# Changing an antibody Fv against a glucose-specific EIIA domain

The target is the PTS EIIA type-1 domain of the *Borreliella burgdorferi* PTS system glucose-specific EIIA component.

Target sequence: DEAFAEKIVGDGIAILPTSNELLAPCDGKIGKIFKTNHAFSLETKEGVEIFVHFGINTLNLNGKGFTRVAEEGINVKQGEVIIRLDLEYLKEHSESVITPVVIAN

Starting Fv, numbered sequentially along each chain: VH: QVQLVQSGAEVKKPGASVKVSCKASGYTDDLYFLNWMRQAPGQGLEWMGWILSQFGKPKYADKFQGRVTFTLDTSISTAYMELSRLRSDDTAVYYCARKSPGRPPFQYWGQGTLVTVSS VL: DVVMTQSPLSLPVTLGQPASISCRSSQSLLHSNGINLLHWYLQKPGQSPQLLIYKASNRASGVPDRFSGSGSGTDFTLKISRVEAEDVGVYYCMQTLQLPRTFGQGTKLEIK

The two are predicted to dock like this:
């Protein structure tokens, strides 16, 4: 279960993952899942584009610790699993697991 | 720790285009918004928009929509701003600045690039 | 768009005296999480802007403690307890609650 963090990242919120699952933060359509599976975008009905980016500098892990579950272009509901995390590995090998949830528009 | 170095001053005629570069060096986060601002001579600062580092998704202020293009070349850590159909009131110093999640906003700015538009 | 209004626009100050700059926004900058998304920058002559204060009251790294920020909602203040020659320049407030990001008109601080 992803916990909603109380911290602000400027253009959205930051969360600390507490489970091995990175979830859809709200209802919407999955836009892009980055090829290394550490980040995804989601567009709401209202046209708000949201980017969820696991951790800090986790692009550099080249996909280790991430497993894609959802597909680009599908509609999802809040709480659906998008990316599965090896959280123990990620805590050990990443600079930070704080996960920005930012609004891009 | 992060340095943003912009391309040199440019003189352009009305109707031309200009492309300003902003190269980052030093340690950088992988997720950031690279922002562009401008400042006409003797005037205040104006936000032009941003581009998101991961997906290359730009957002433009309405005033510049249709005339400005932001791009990133992540292989050389360089952002570009291209402004087309230049007018004399586009004469300004153009700045890049970045915002990374969890960091103070616009902590690092480029040195500015003067673009002069005159006939 | 959020309109940011600074006062005064021109601020002549005697060295060693305090200075105060006001910034008012057309709508509240207080996020639902209790954080004010208002920031202050100084642009020294011939230089790029530099961050002084972020989130209304936090000093950026390397900023002397004679600078302080306060306020909430729509009314914010930057204070300099004792002005030094190096403080000359134009001060801007800026908001990050909404797009477009918007700046105040600037306050030019000069030594009398």
């Amino acid at each position: 279960d992803e916990a909603f963090a109380e911290k602000i990242v400027g253009d959205g919120i930051a969360i600390l993952p507490t489970s091995n699952e990175l979830l859809a933060p709200c209802d919407g359509k999955i836009g892009k899942i980055f090829k290394t599976n550490h980040a995804f975008s989601l567009e709401t009905k209202e046209g708000v584009e949201i980017f969820v980016h696991f951790g800090i500098n986790t692009l550099n892990l080249n996909g280790k610790g991430f497993t894609r579950v959802a597909e680009e272009g599908i509609n999802v509901k809040q709480g659906e699993v998008i990316i599965r995390l090896d959280l123990e590995y990620l805590k050990e090998h990443s600079e930070s697991v704080i996960t920005p949830v930012v609004i891009a528009n | 720790q992060v340095q943003l170095v912009q391309s040199g001053a440019e003189v352009k005629k009305p109707g031309a285009s200009v492309k300003v570069s902003c190269k980052a060096s030093g340690y950088t986060d992988d997720l950031y918004f690279l922002n562009w601002m401008r400042q006409a001579p003797g005037q205040g600062l104006e936000w032009m928009g941003w581009i998101l580092s991961q997906f290359g998704k730009p957002k433009y202020a309405d005033k510049f929509q249709g005339r400005v293009t932001f791009t990133l070349d992540t292989s050389i850590s360089t952002a570009y701003m291209e402004l087309s159909r230049l007018r004399s009131d586009d004469t300004a110093v153009y700045y890049c600045a970045r915002k990374s999640p969890g960091r103070p906003p616009f902590q690092y700015w480029g040195q500015g690039t003067l673009v002069t538009v005159s006939s | 768009d959020v309109v940011m209004t600074q006062s005064p626009l021109s601020l002549p100050v005697t060295l060693g005296q305090p200075a105060s700059i006001s910034c008012r926004s057309s709508q509240s900058l207080l996020h639902s999480n209790g954080i004010n998304l208002l920031h202050w920058y100084l642009q020294k002559p011939g230089q790029s802007p530099q961050l002084l204060i972020y989130k209304a009251s936090n000093r950026a790294s390397g900023v002397p403690d004679r600078f302080s920020g306060s306020g909430s909602g729509t009314d914010f203040t930057l204070k300099i307890s004792r002005v030094e020659a190096e403080d000359v320049g134009v001060y801007y407030c800026m908001q990050t609650l909404q797009l477009p990001r918007t700046f105040g008109q600037g306050t030019k601080l000069e030594i009398k």

All structures and outcomes here come from computational prediction, not measurement.

## Step 1: VH leucine 31 to asparagine, VH tryptophan 50 to arginine

How do these changes affect the bound state? It is predicted to be destabilised. VH Leu31 originally rests against target His53 and Pro100, and VH Trp50 against target Ala104. The variant cannot be placed reliably, but polar replacements plausibly sacrifice this packing.

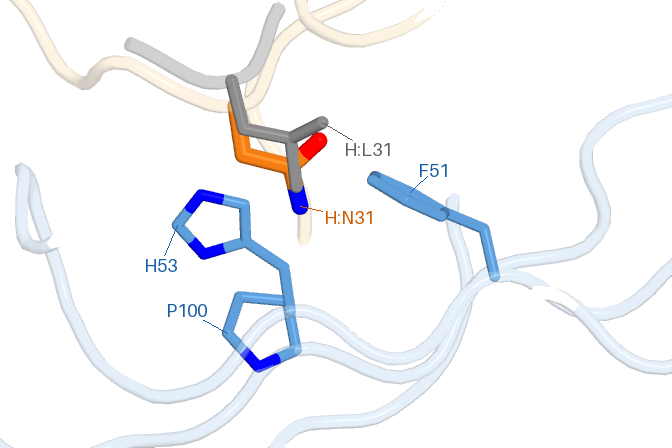
VH leucine 31 (gray) to asparagine (orange), with target Phe51, His53 and Pro100 (blue). In every panel, a dashed line is a polar contact in that particular model; the text follows the consensus of the predictions, so the two can differ.

## Step 2: VH aspartate 30 to glutamate, VH glutamine 54 to aspartate, VH proline 101 to isoleucine

What is the verdict? Strongly detrimental in the prediction, with no dependable bound structure. In the parent sequence, VH Asp30 hydrogen-bonds to target His53 and the Asn57–Leu59 backbone, VH Gln54 bonds to target His38, and VH Pro101 meets target Pro100 and Val102. Disturbing any of these could be responsible.

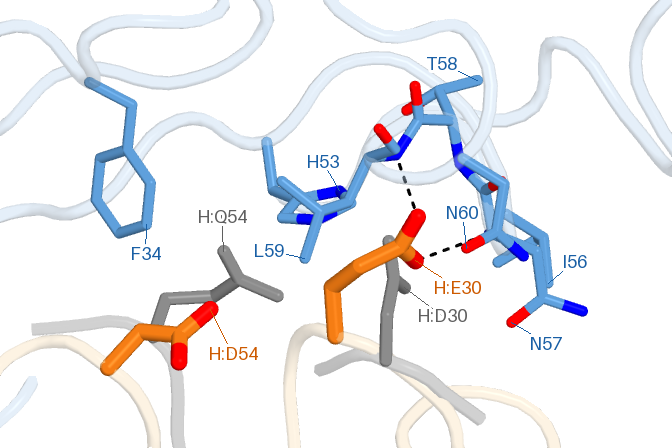
VH aspartate 30 to glutamate and glutamine 54 to aspartate, with target His53 and Asn57.

## Step 3: VH glycine 102 to leucine, VL leucine 97 to arginine

Does this variant gain or lose affinity? It gains predicted affinity and becomes the parent sequence. VH Leu102 reaches target Ile56 and Ile98, where glycine had no lasting contact. Burying hydrophobic surface probably helps, although VL Arg97, without a steady partner here, may also contribute.

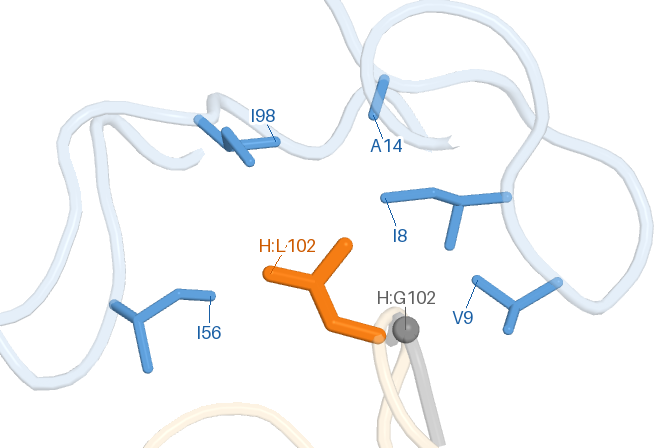
VH glycine 102 to leucine, with target Ile56 and Ile98.

## Step 4: VH arginine 103 to serine, VL leucine 37 to phenylalanine

What happens to complex formation? It is predicted to be essentially unaffected. The salt bridge from VH Arg103 to target Glu95 disappears, while VL Phe37 only grazes target Val9. Neither change is kept.

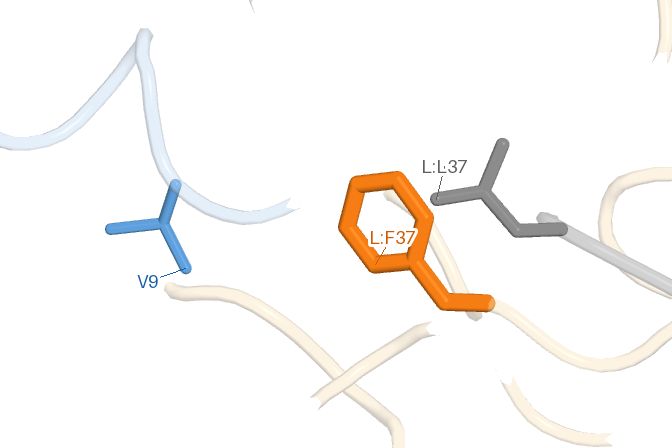
VL leucine 37 to phenylalanine, with target Val9.

## Step 5: VH glutamine 54 to leucine, VH glutamine 107 to lysine, VL leucine 37 to phenylalanine

How does the bound state respond? Its modelled stability is about the same, so the parent sequence stays. VH Leu54 trades hydrogen bonds to target His38 and His53 for packing against Ala39 and Phe51, perhaps an even exchange. The Fv shifts, VL Phe37 meets target Ile8, and VH Lys107 finds no partner.

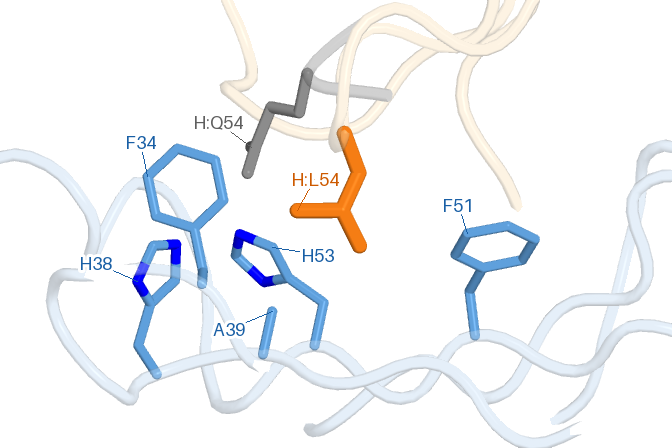
VH glutamine 54 to leucine, with target His38, Ala39 and Phe51.

## Step 6: VH glutamine 54 to leucine, VL leucine 37 to phenylalanine

And the verdict on this pair alone? Neutral in the prediction, and not kept. VH Leu54 makes the same trade, while VL Phe37 lies against target Val9 and Asp11. New contacts need not bring a net gain.

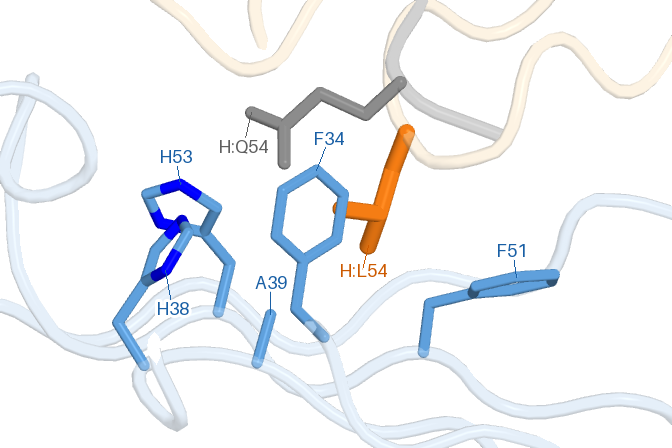
VH glutamine 54 to leucine, with target Phe34, Phe51 and His53.

## Step 7: VH glutamine 54 to leucine, VL leucine 37 to phenylalanine, VL alanine 60 to phenylalanine

Is affinity gained or lost? Predicted affinity rises, and all three changes carry forward. The Fv shifts, bringing VL Phe37 onto target Ile8 and VH Trp50 onto target Val9 and Gly10. Only VL Phe60 distinguishes this from step 6, yet it has no steady target contact. Step 5 has similar packing without benefit, so the contacts leave the gain unexplained.

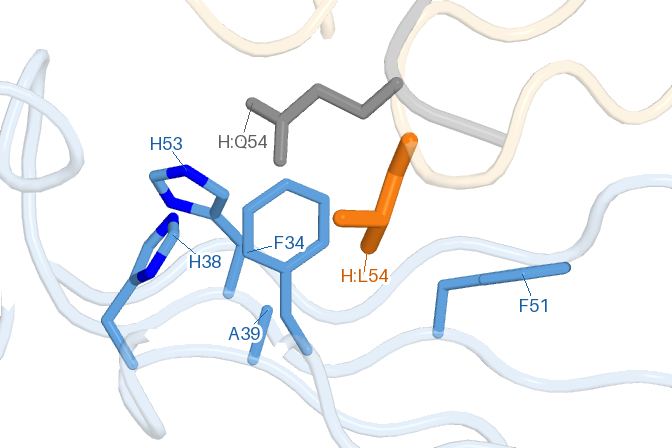
VH glutamine 54 to leucine, with target Phe34, Ala39 and Phe51.

## Step 8: VH aspartate 29 to leucine, VH leucine 102 to glycine

What do you expect for complex formation? It is predicted to be disfavoured. VH Leu102 by now nestles against target Gly12, Ile13, Ala14 and Pro100, whereas glycine only brushes target Asp11. That lost packing is a likely cause, as VH residue 29 stays peripheral either way.

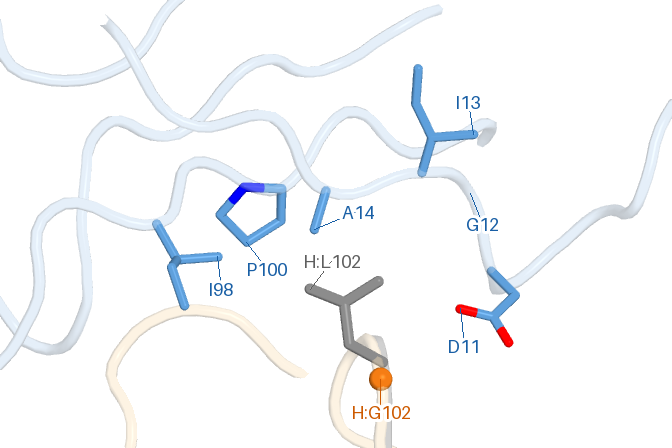
VH leucine 102 to glycine, with target Ile13, Ala14 and Pro100.

## Step 9: VH arginine 103 to alanine, VL phenylalanine 37 to leucine

How would you characterise the effect on the bound state? It is destabilised in the model. VL residue 37 loses target Ile8, while VH residue 103 has no steady contact before or after. Uncovering that isoleucine may explain the decline.

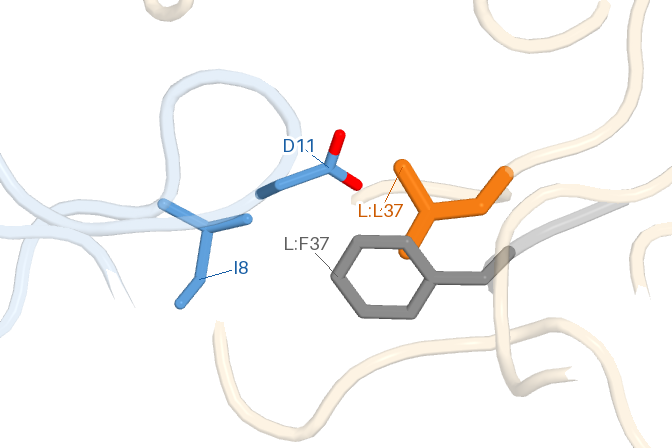
VL phenylalanine 37 to leucine, with target Ile8 and Asp11.

## Step 10: VH aspartate 29 to serine, VH leucine 102 to glycine

Your verdict? The prediction is strongly detrimental, and the binding arrangement is uncertain. Removing VH Leu102 presumably costs its packing again. The drop is larger than in step 8, suggesting that VH residue 29 matters despite only skimming target Ile56 and Asn57.

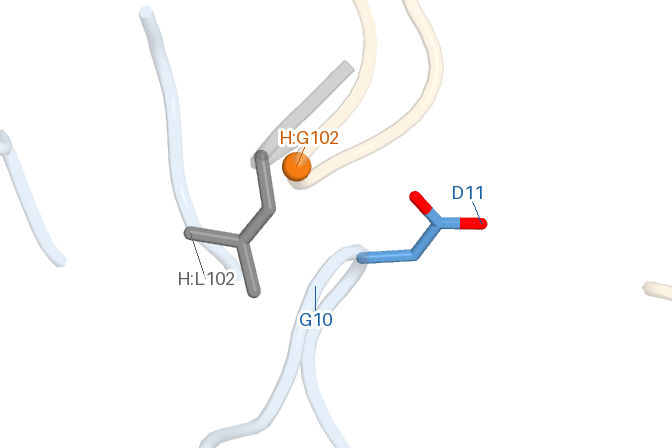
VH leucine 102 to glycine, with the old binder overlaid on the new pose beside target Gly10 and Asp11.

## Step 11: VL histidine 31 to glutamine, VL arginine 101 to histidine

Does affinity rise or fall? It is predicted to fall. VL Gln31 keeps packing against target Glu6 and Ile8, but its hydrogen bond moves from the target's Glu6 backbone to that of Lys7. VL His101 loses arginine's bond to the target Val9 backbone, perhaps for lack of reach.

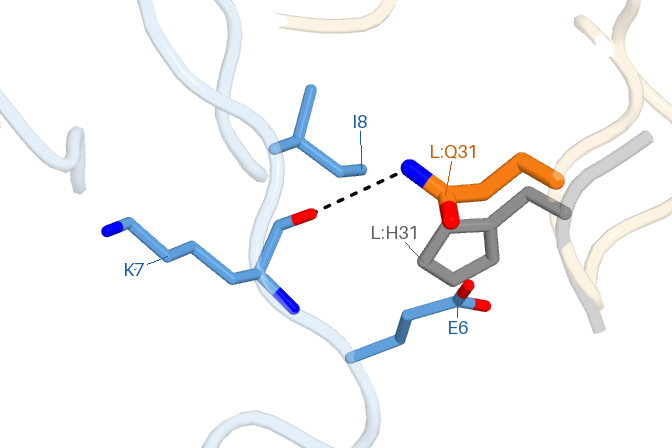
VL histidine 31 to glutamine, with target Glu6, Lys7 and Ile8.

## Step 12: VH glycine 56 to glutamate, VH phenylalanine 106 to leucine

How does complex formation fare? It is predicted to be favoured, and both changes join the parent sequence. Neither position steadily touches the target, before or after, so the effect seems indirect. Elsewhere, the VH Thr28 backbone gains a hydrogen bond to target Asn57, and VH Leu54 moves from target Ala39 and Phe51 to Leu59.

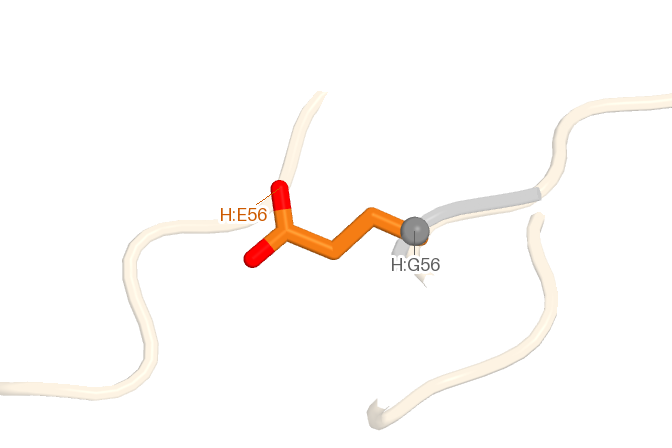
VH glycine 56 to glutamate, with no target residue close enough to show.

## Step 13: VH aspartate 29 to serine, VH leucine 54 to glutamine, VL phenylalanine 60 to alanine

What is the impact on the bound state? It is predicted to be destabilised. VH Gln54 recovers its hydrogen bonds to target His38 and His53, VH Ser29 remains marginal, and VL Ala60 has no partner. These contacts explain little, although undoing part of step 7 may matter.

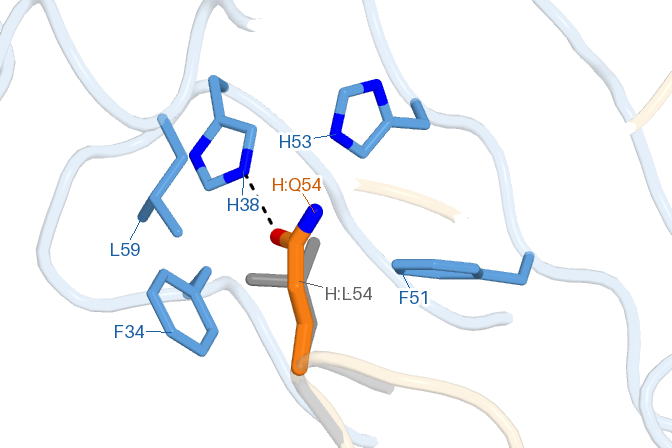
VH leucine 54 to glutamine, with target His38, His53 and Leu59.

## Step 14: VH aspartate 30 to tyrosine, VH leucine 54 to valine

What verdict do these changes earn? Strongly detrimental, by prediction, with no trustworthy placement. A bulky tyrosine probably cannot reproduce VH Asp30's hydrogen bonds to the backbone of target Thr58 and Leu59. Valine may also fall short of target Phe34 and Leu59, which VH Leu54 reaches.

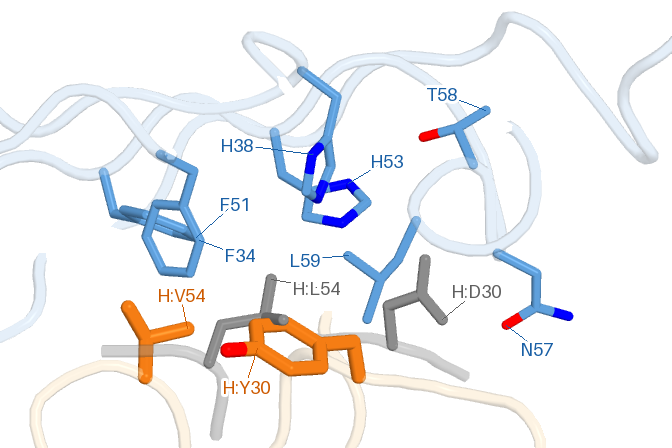
VH aspartate 30 to tyrosine and leucine 54 to valine, with target Phe34, Thr58 and Leu59.

## Step 15: VH leucine 54 to glutamate, VL phenylalanine 37 to leucine

Does the Fv gain or lose affinity? Neither; predicted affinity is about level, and the parent sequence stands. VH Glu54 keeps contact with target Phe34 and hydrogen-bonds to His38 and His53. VL Leu37 retains target Ile8 this time, which may be why it is tolerated.

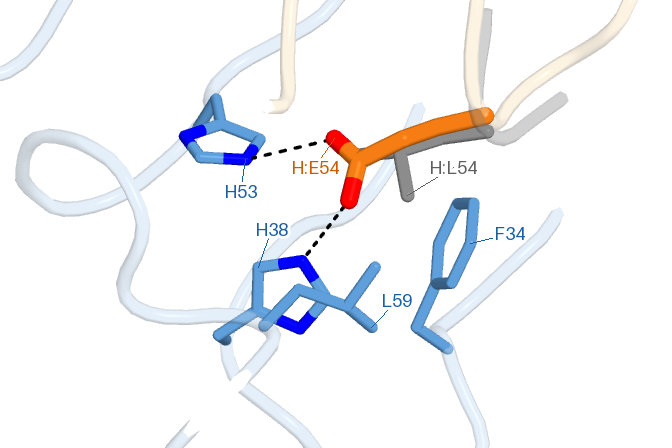
VH leucine 54 to glutamate, with target Phe34, His38 and His53.

## Step 16: VH leucine 102 to phenylalanine, VL phenylalanine 37 to leucine

What follows for complex formation? It is predicted to be disfavoured. VH Phe102 extends to target Ile56, Ile98 and Thr99, but VL Leu37 leaves target Ile8, and VH Trp50 leaves target Val9 and Gly10. Those losses may outweigh the ring's wider reach.

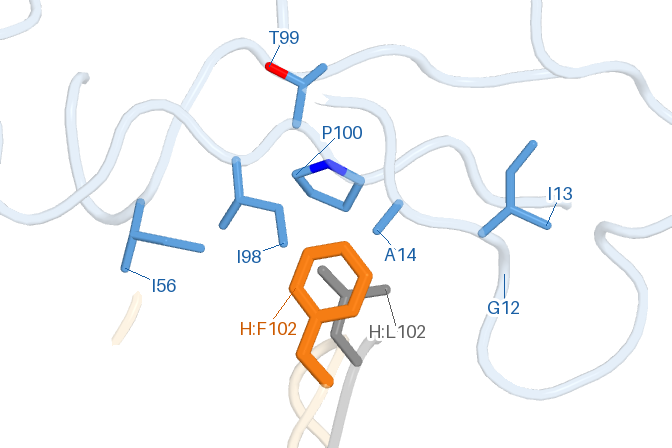
VH leucine 102 to phenylalanine, with target Ile56, Ile98 and Pro100.

## Step 17: VH tyrosine 27 to asparagine, VH leucine 52 to valine, VL histidine 31 to asparagine

How is the bound state affected? Its computed stability falls. VH Asn27 loses tyrosine's hydrogen bonds to target Asn57 and Glu95, and VL Asn31 scarcely reaches target Glu6, though VH Val52 still meets target Phe51. The asparagines appear too short to replace the rings.

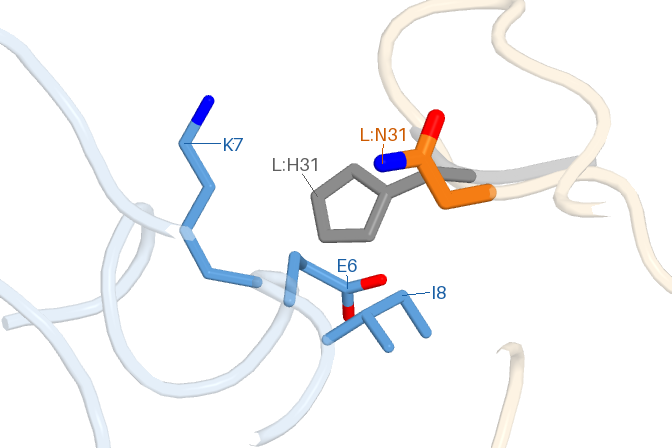
VL histidine 31 to asparagine, with target Glu6 and Ile8.

## Step 18: VH leucine 102 to tryptophan, VL phenylalanine 37 to isoleucine

What is the verdict here? Detrimental in the model. The Fv shifts, VH Trp102 exchanges target Gly12–Ala14 for Lys7 and Ile56, and VL Ile37 loses target Ile8. Tryptophan may be too large for leucine's site.

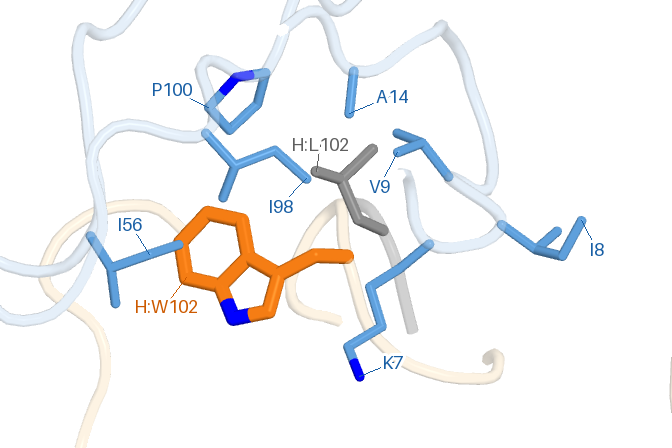
VH leucine 102 to tryptophan, with target Lys7, Ile56 and Pro100.

## Step 19: VH aspartate 29 to leucine, VH leucine 31 to isoleucine

Is there a gain or loss of affinity? A loss is predicted. VH Leu29 still skims target Ile56 and Asn57, and VH Ile31 still rests against target His53, so the contacts offer no clear reason.

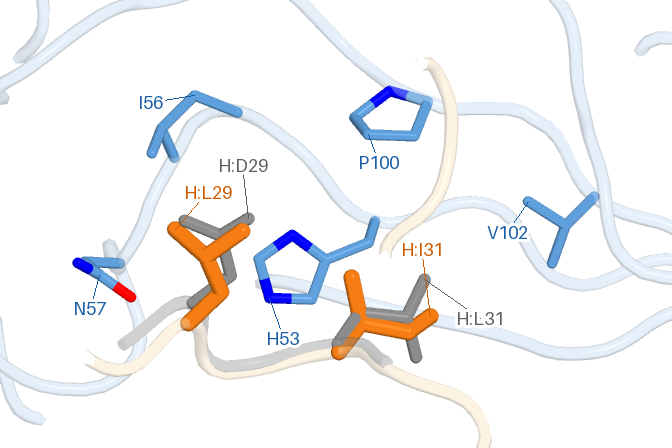
VH leucine 31 to isoleucine and aspartate 29 to leucine, with target His53, Ile56 and Asn57.

## The resulting design and what the target wants

The best design comes from step 12 and is predicted to be far better than the start. It carries VH Leu54, Glu56, Leu102 and Leu106, with VL Phe37, Phe60 and Arg97.

Final sequence: VH: QVQLVQSGAEVKKPGASVKVSCKASGYTDDLYFLNWMRQAPGQGLEWMGWILSLFEKPKYADKFQGRVTFTLDTSISTAYMELSRLRSDDTAVYYCARKSPLRPPLQYWGQGTLVTVSS VL: DVVMTQSPLSLPVTLGQPASISCRSSQSLLHSNGINFLHWYLQKPGQSPQLLIYKASNRFSGVPDRFSGSGSGTDFTLKISRVEAEDVGVYYCMQTRQLPRTFGQGTKLEIK

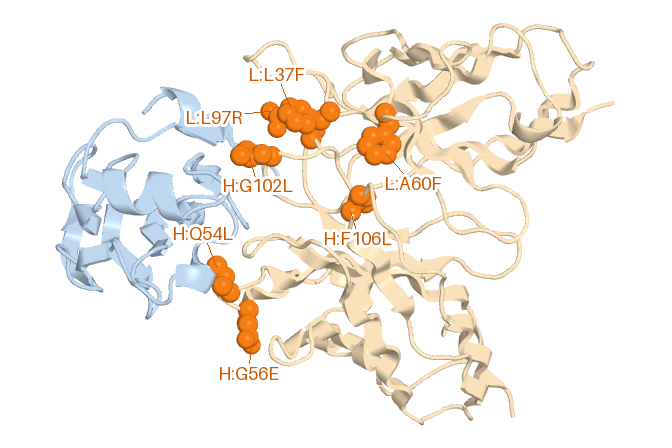
The final complex, with the target pale blue, the binder pale orange and changed side chains as orange spheres.

The predictions favour a short hydrogen-bond acceptor, VH Asp30, against the target's Asn57–Leu59 backbone, supported by VH Tyr27. They favour a medium-sized hydrophobic side chain, VH Leu102, against target Ile13, Ala14 and Pro100. VH Leu31 covers target His53, and VH Leu52 and Phe55 cover target Phe51, while VH position 54 appears to accept either leucine or a long hydrogen-bonding side chain.

Along the target's Glu6–Asp11 loop, the favoured design combines ring packing from VH Phe33 and Trp50 and VL His31 and Phe37 with positive charges. VL Arg97 pairs with target Glu6, VH Lys99 and VL Lys55 pair with target Asp11, and VL Arg101 bonds to the target Val9 backbone.

The predictions argue against replacing VH Asp29, Asp30 or Leu31, putting glycine or an aromatic ring at VH position 102, and loosening the hold on target Ile8. Each caution is inferred from changes made in combination.